# Mutating a minibinder against a DUF86 domain-containing protein

The starting design is an 89-residue helical minibinder that lays its second helix across a mostly helical patch of a DUF86 domain-containing protein from Gammaproteobacteria. Its third helix adds contacts alongside. All structures and outcomes here come from computation, not measurement.

Target: MVSKQAVLLAETRKRLFGQANIDAAWINGLSNNDYWADVLESFASRFGRMQDNLGDKLLPKLALLEGERPGNAIDNYNKAEQRGLIRSADGWMNMRSLRNKLVHEYLDDVDEFVDSLHLAKTLTDDLLEAYKNIRHYAEHHLQIAPDKLPPL

Starting design: MRERIRRQQREVRALMAEAARLIREMKRQGKPGVLTAKNILQFFRDEYREAASTFAGGDPADYEAIAGLLQSAITAQRRFISKQRETLQ

Computed backbone of the complex, before any changes:
Amino acid sequence: MVSKQAVLLAETRKRLFGQANIDAAWINGLSNNDYWADVLESFASRFGRMQDNLGDKLLPKLALLEGERPGNAIDNYNKAEQRGLIRSADGWMNMRSLRNKLVHEYLDDVDEFVDSLHLAKTLTDDLLEAYKNIRHYAEHHLQIAPDKLPPL
Amino acid sequence: MRERIRRQQREVRALMAEAARLIREMKRQGKPGVLTAKNILQFFRDEYREAASTFAGGDPADYEAIAGLLQSAITAQRRFISKQRETLQ
């Protein structure tokens, strides 16, 4: 079963980045385009929500279900990497900081915001892959029925 | 206990400052990956702030984890800066 959050994130990325030229001029023009401002906000929100749900909720819960003591975020990311659930712990740290920039950042540095958007576009593949790997692991290695996992 | 935590906090802050200095050097040299390095340093700053704001000043294990990864990042950044001082023509 594909998570509704994962589908919505993928669809919103496709809608937003179907524009070929997201650059500083495009961003500065958003004050005159409510539709694209809303699409951008939806992407940032869905990216951040997906990252939070996987990294801060699901991964720690899987560790508890395996009988492990809850660790700090760094320990959880390292364990997830070792199990092949996420591509890298460093990549996850990158994503967590990136989502905060996407919420607050165009007020400070438009060029950095543009770079952050393109990075988030790319890292969405890692996020969607992590979702798939985590669900597969829970179902096949922990033998948790799909309807017993939190919906994502 | 409290003195150990205060010492660890000072160590983490010093490591974050050194990482920030190295990121500025990466930017000055035009190295790729400055945004990613800034993001990862910000992650450690946020983790430090979280730990330092908890009751009793946090858990020594949190500061050890942050410091260990910061030291590894600094080592990698220093090597990266040193290896790629040559300018592309």
């Amino acid at each position: 079963m594909v998570s509704k959050q994962a589908v919505l994130l993928a669809e919103t990325r496709k809608r937003l980045f179907g524009q070929a030229n997201i650059d500083a001029a495009w961003i500065n023009g958003l004050s005159n385009n409510d539709y694209w401002a809303d699409v951008l906000e939806s992407f940032a929100s869905r990216f951040g929500r997906m990252q939070d749900n996987l990294g801060d909720k699901l991964l720690p819960k899987l560790a508890l279900l395996e009988g492990e003591r809850p660790g700090n975020a760094i320990d959880n990311y390292n364990k997830a990497e070792q199990r092949g659930l996420i591509r890298s712990a460093d990549g996850w740290m990158n994503m967590r900081s990136l989502r905060n920039k996407l919420v607050h950042e165009y007020l400070d540095d438009v060029d950095e915001f543009v770079d952050s958007l393109h990075l988030a576009k790319t890292l969405t593949d890692d996020l969607l892959e992590a979702y798939k790997n985590i669900r597969h692991y829970a179902e096949h290695h922990l033998q948790i029925a799909p309807d017993k996992l939190p919906p994502l | 206990m409290r003195e150990r935590i205060r010492r660890q906090q000072r160590e983490v802050r010093a490591l974050m400052a050194e990482a920030a200095r190295l990121i500025r050097e990466m930017k000055r040299q035009g190295k790729p990956g400055v945004l990613t390095a800034k993001n990862i340093l910000q992650f450690f700053r946020d983790e430090y702030r979280e730990a330092a704001s908890t009751f009793a000043g946090g858990d020594p294990a949190d500061y050890e984890a942050i410091a260990g990864l910061l030291q590894s990042a600094i080592t990698a950044q220093r090597r990266f800066i040193s290896k790629q001082r040559e300018t592309l023509q």

Each mutant is built from and compared with the reference, the best design so far.

## F to M at position 43

What happens with F to M at position 43, in the binder's second helix?

Result: The mutation is predicted to weaken binding greatly. F43 packs against target I74, Y77, M93 and R96, whereas the mutant has no reliable pose. Methionine is also hydrophobic, but probably cannot replace the ring's flat surface.

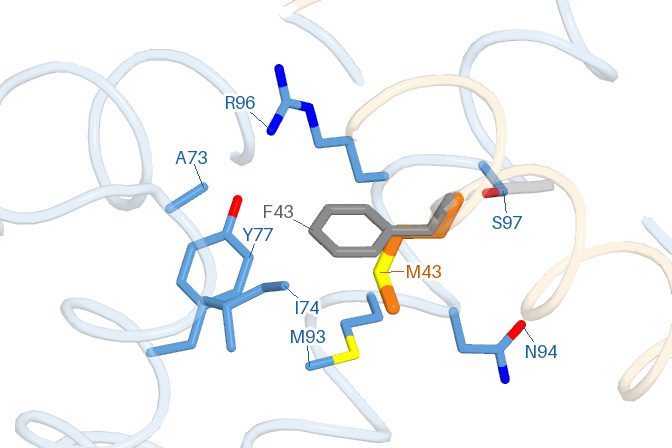
F to M at position 43 on the reference pose, with the old side chain gray, the new one orange, and target residues, including I74, Y77 and M93, blue. In every panel, a dashed line is a polar contact in that particular model; the text goes by what most predictions agree on, which may be fewer bonds.

## N to T at position 39, F to V at 43, E to A at 47

How do these second-helix mutations fare together?

Result: The predicted effect is strongly negative. In the reference, N39 hydrogen-bonds to target N94 and K101, F43 supplies aromatic packing, and E47 forms a salt bridge with target R96. The mutant, with less bulk and no charge at 47, cannot be placed confidently. No single mutation can be blamed.

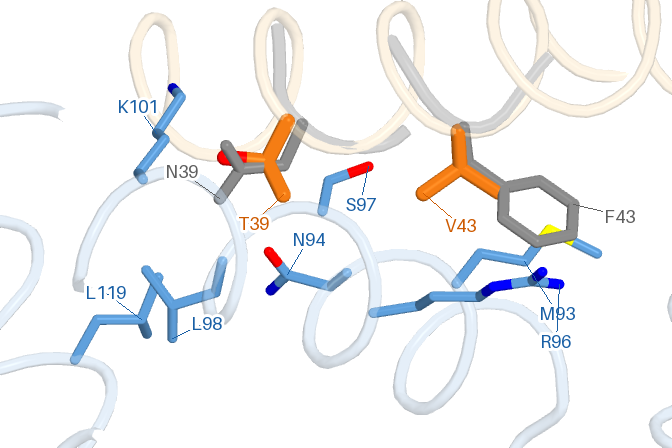
N to T at position 39 and F to V at 43 on the reference pose, near target N94, R96 and S97.

## L to R at position 35, N to W at 39, F to S at 43

What follows from this mix of larger and smaller side chains?

Result: The combination is predicted to destabilize the complex severely, leaving no dependable pose. Binder L35 originally rests against target E112, D115 and L119. Arginine might suit those acids, but tryptophan may crowd N39's polar site while serine removes F43's ring. Their effects cannot be separated.

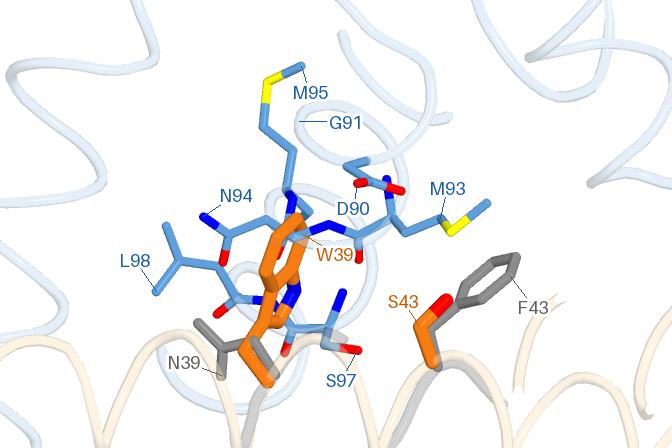
N to W at position 39 and F to S at 43 on the reference pose, near target M93, N94 and S97.

## Q to E at position 42, G to R at 68, K to R at 83

What do these mutations in the second and third helices do?

Result: They are predicted to strengthen binding, and this mutant becomes the reference. Binder residue 42 only grazes target S97 before and after, and neither 68 nor 83 makes a lasting target contact. Elsewhere, binder L35 gains packing against target S116. The contacts neither clearly explain the gain nor single out a mutation.

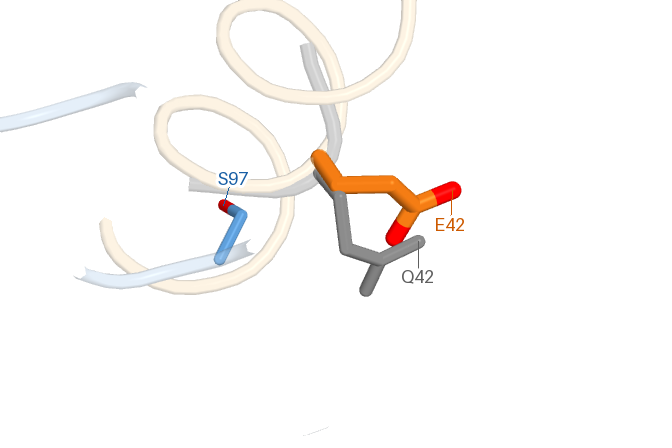
Q to E at position 42, beside target S97.

## P to G at position 32

Does P to G at position 32, in a binder loop, matter?

Result: Binding is predicted to weaken. Neither residue holds a contact with the target, so the cause may be indirect: glycine could loosen the loop leading into the second helix.

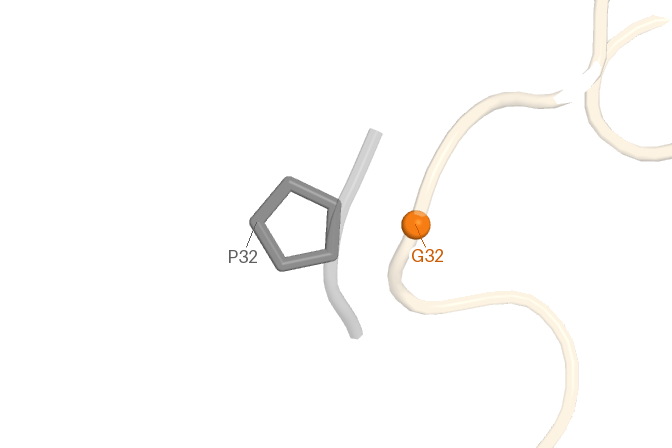
P to G at position 32, with no target residue close enough to draw.

## E to N at position 42

How does E to N at position 42 affect the complex?

Result: A large destabilization is predicted, and the pose becomes uncertain. Binder E42's faint contact with target S97 does not explain this. The starting design docks with neutral glutamine here, so asparagine's shorter reach or poorer helix-forming tendency may matter beyond the lost charge.

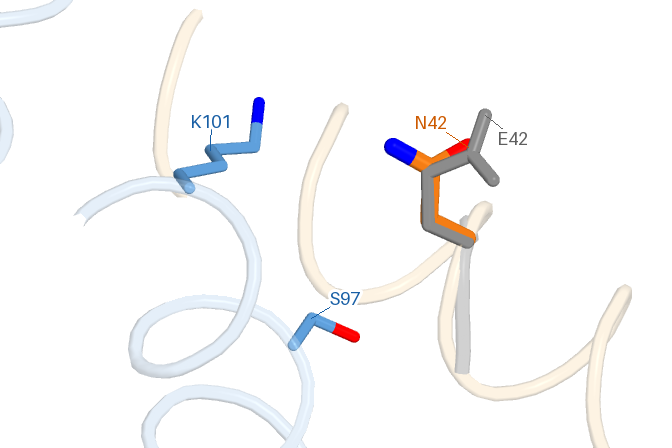
E to N at position 42 on the reference pose, near target S97 and K101.

## N to A at position 39

What is the effect of N to A at position 39?

Result: Predicted binding is much weaker, with no trustworthy pose. Binder N39 hydrogen-bonds to target N94 and K101 and nestles against S97. Alanine suits a helix, but lacks the amide that this polar site appears to need.

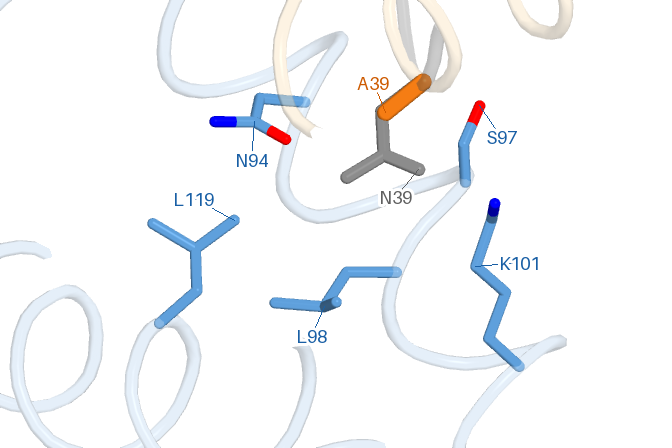
N to A at position 39 on the reference pose, near target N94, S97 and K101.

## L to F at position 35

How does the binder respond to L to F at position 35?

Result: The predicted effect is sharply negative. L35 fits against target E112, D115, S116 and L119, but the mutant's placement is uncertain. A rigid ring may be too bulky for this spot.

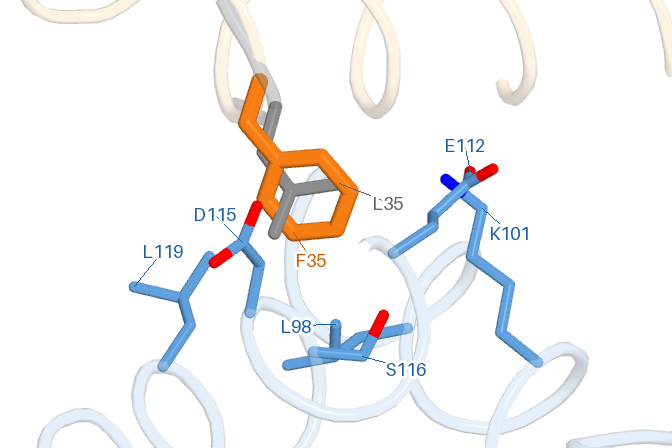
L to F at position 35, near target E112, D115, S116 and L119.

## E to S at position 47

What does E to S at position 47 do?

Result: It is predicted to destabilize the complex greatly, and no convincing pose emerges. Short, neutral serine cannot reproduce the salt bridge from binder E47 to target R96, which probably explains the loss.

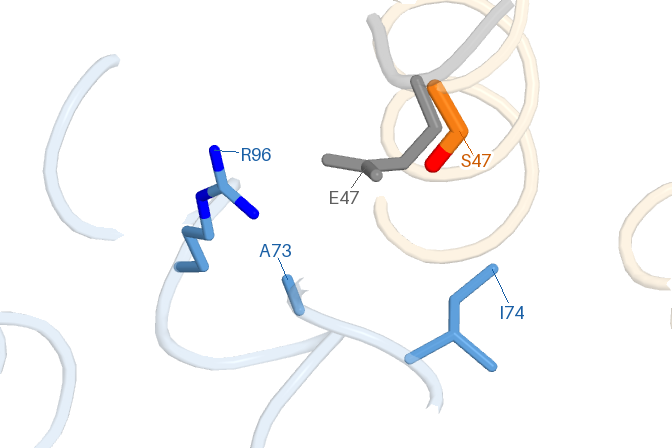
E to S at position 47 on the reference pose, near target I74 and R96.

## E to D at position 47

What about E to D at the same position?

Result: This too is predicted to weaken binding greatly, without a reliable pose. Aspartate keeps the charge but is one carbon shorter, so it may not reach target R96 as glutamate does. It is also less comfortable in a helix.

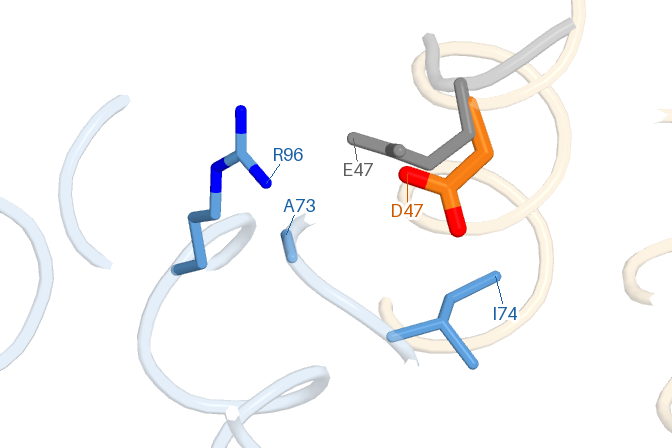
E to D at position 47 on the reference pose, near target I74 and R96.

## N to T at position 39

How does N to T at position 39 fare alone?

Result: The predicted effect is heavily negative, and the mutant cannot be placed with confidence. Threonine is polar, but its short, branched side chain probably misses the amide's hydrogen bonds to target N94 and K101.

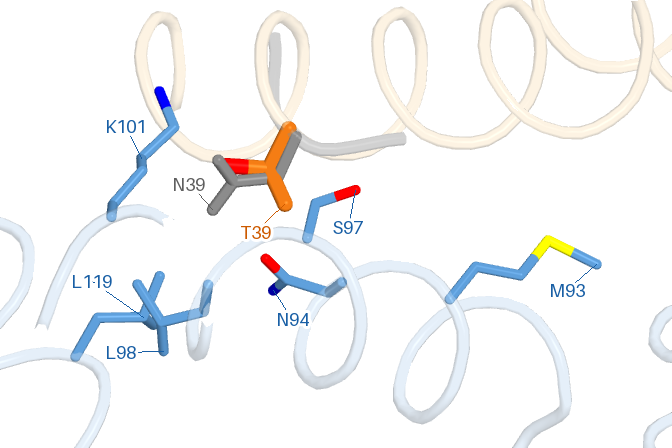
N to T at position 39 on the reference pose, near target N94, S97 and K101.

## F to Y at position 43

What changes with F to Y at position 43?

Result: The complex is predicted to be far less stable, with no dependable pose. Tyrosine keeps the ring, but its hydroxyl may lack room or a partner among target I74, Y77, M93 and R96. Together with the methionine result, this suggests a site selective for phenylalanine.

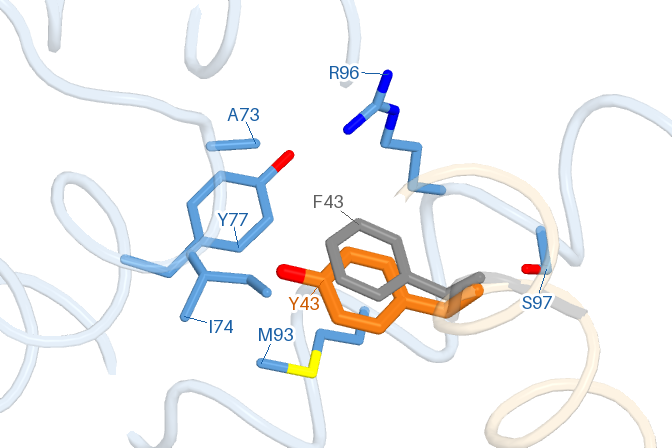
F to Y at position 43 on the reference pose, near target I74, Y77, M93 and R96.

## I to M at position 40

What comes of I to M at position 40, in the second helix?

Result: The mutation is predicted to stabilize the complex and joins the reference. Binder I40 packs against target D90 and N94. Methionine keeps these contacts and also reaches M93, perhaps because it is longer and more flexible.

Neighboring contacts shift too. Binder L35 and N39 now pack against target K101, and binder A65 against I74. Meanwhile, N39 loses its hydrogen bond to K101, and binder T36 and F44 lose packing against N94 and I74, respectively.

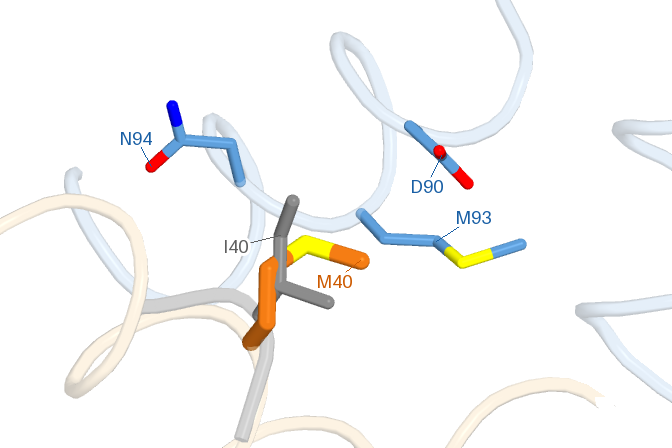
I to M at position 40, beside target D90, M93 and N94.

## L to F at position 35, E to K at 47, L to E at 69

How do these mutations across the second and third helices combine?

Result: They are predicted to weaken binding drastically, leaving the pose uncertain. Phenylalanine at 35 has already proved unfavorable alone. Lysine may be repelled by target R96, E47's partner, and glutamate puts charge where binder L69 packs against hydrophobic target I74 and M93. Each could contribute.

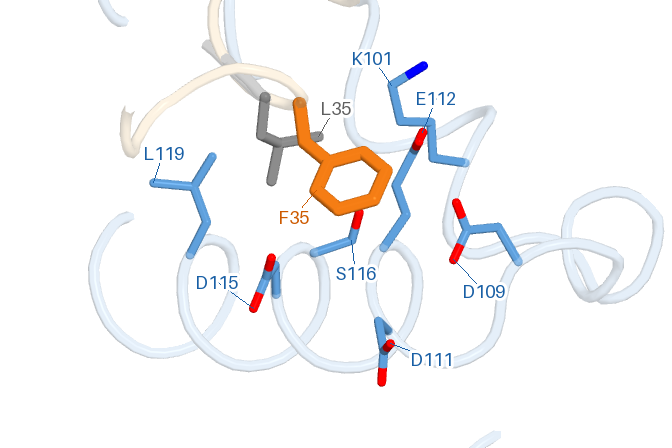
L to F at position 35 on the reference pose, near target K101, E112, D115 and L119.

## Q to M at position 9

What happens with Q to M at position 9, in the binder's first helix?

Result: The mutation is predicted to strengthen binding greatly and is carried forward. Neither side chain has a steady target contact, so methionine may act through the binder's own packing, though the contacts leave the cause open.

Binder F44 gains packing against target M93, L69 against N72, and S72 against I74. Binder F43 leaves target A73, A65 leaves I74, and D62 loses its hydrogen bond to N72.

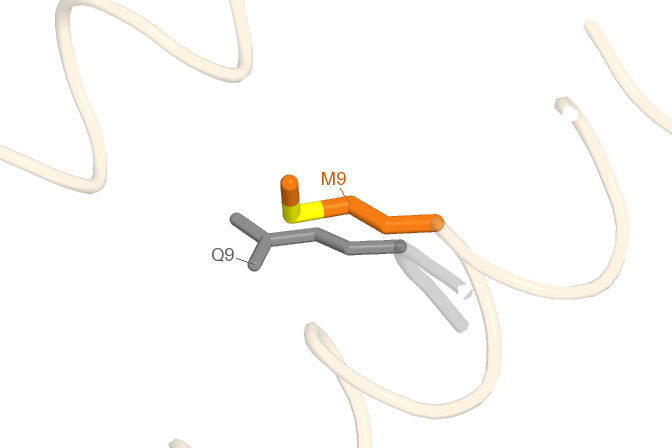
Q to M at position 9, with no target residue close enough to draw.

## The final design

The best design carries Q to M at position 9, I to M at 40, Q to E at 42, G to R at 68 and K to R at 83. It is predicted to bind far more strongly than the start, with a confidently modelled interface.

Final sequence: MRERIRRQMREVRALMAEAARLIREMKRQGKPGVLTAKNMLEFFRDEYREAASTFAGGDPADYEAIARLLQSAITAQRRFISRQRETLQ

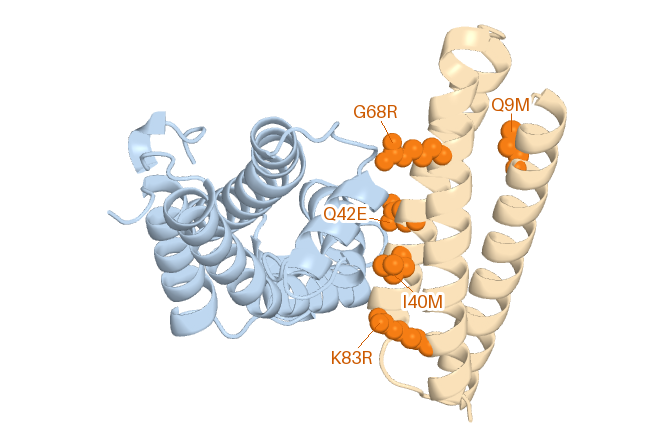
The whole final complex, with the target pale blue, the binder pale orange, and side chains that differ from the start as orange spheres.

## What this target wants

The predictions favor an interface carried by the binder's second helix. They favor phenylalanine at 43 against target I74, Y77, M93 and R96, an asparagine amide at 39 beside N94 and S97, and glutamate at 47 reaching R96. Leucine suits position 35 near L119, and flexible methionine suits 40 near M93.

In the final model, binder K38 and E42 form salt bridges with target E112 and K101, respectively, and binder R79 and R83 both pair with target D90. Their individual contributions remain untested. Away from the interface, the predictions favor methionine at 9 and proline at 32.

They argue against a ring at 35, alanine or threonine at 39, asparagine at 42, methionine or tyrosine at 43, and shorter side chains at 47. Here, even chemically similar replacements can carry a large predicted cost.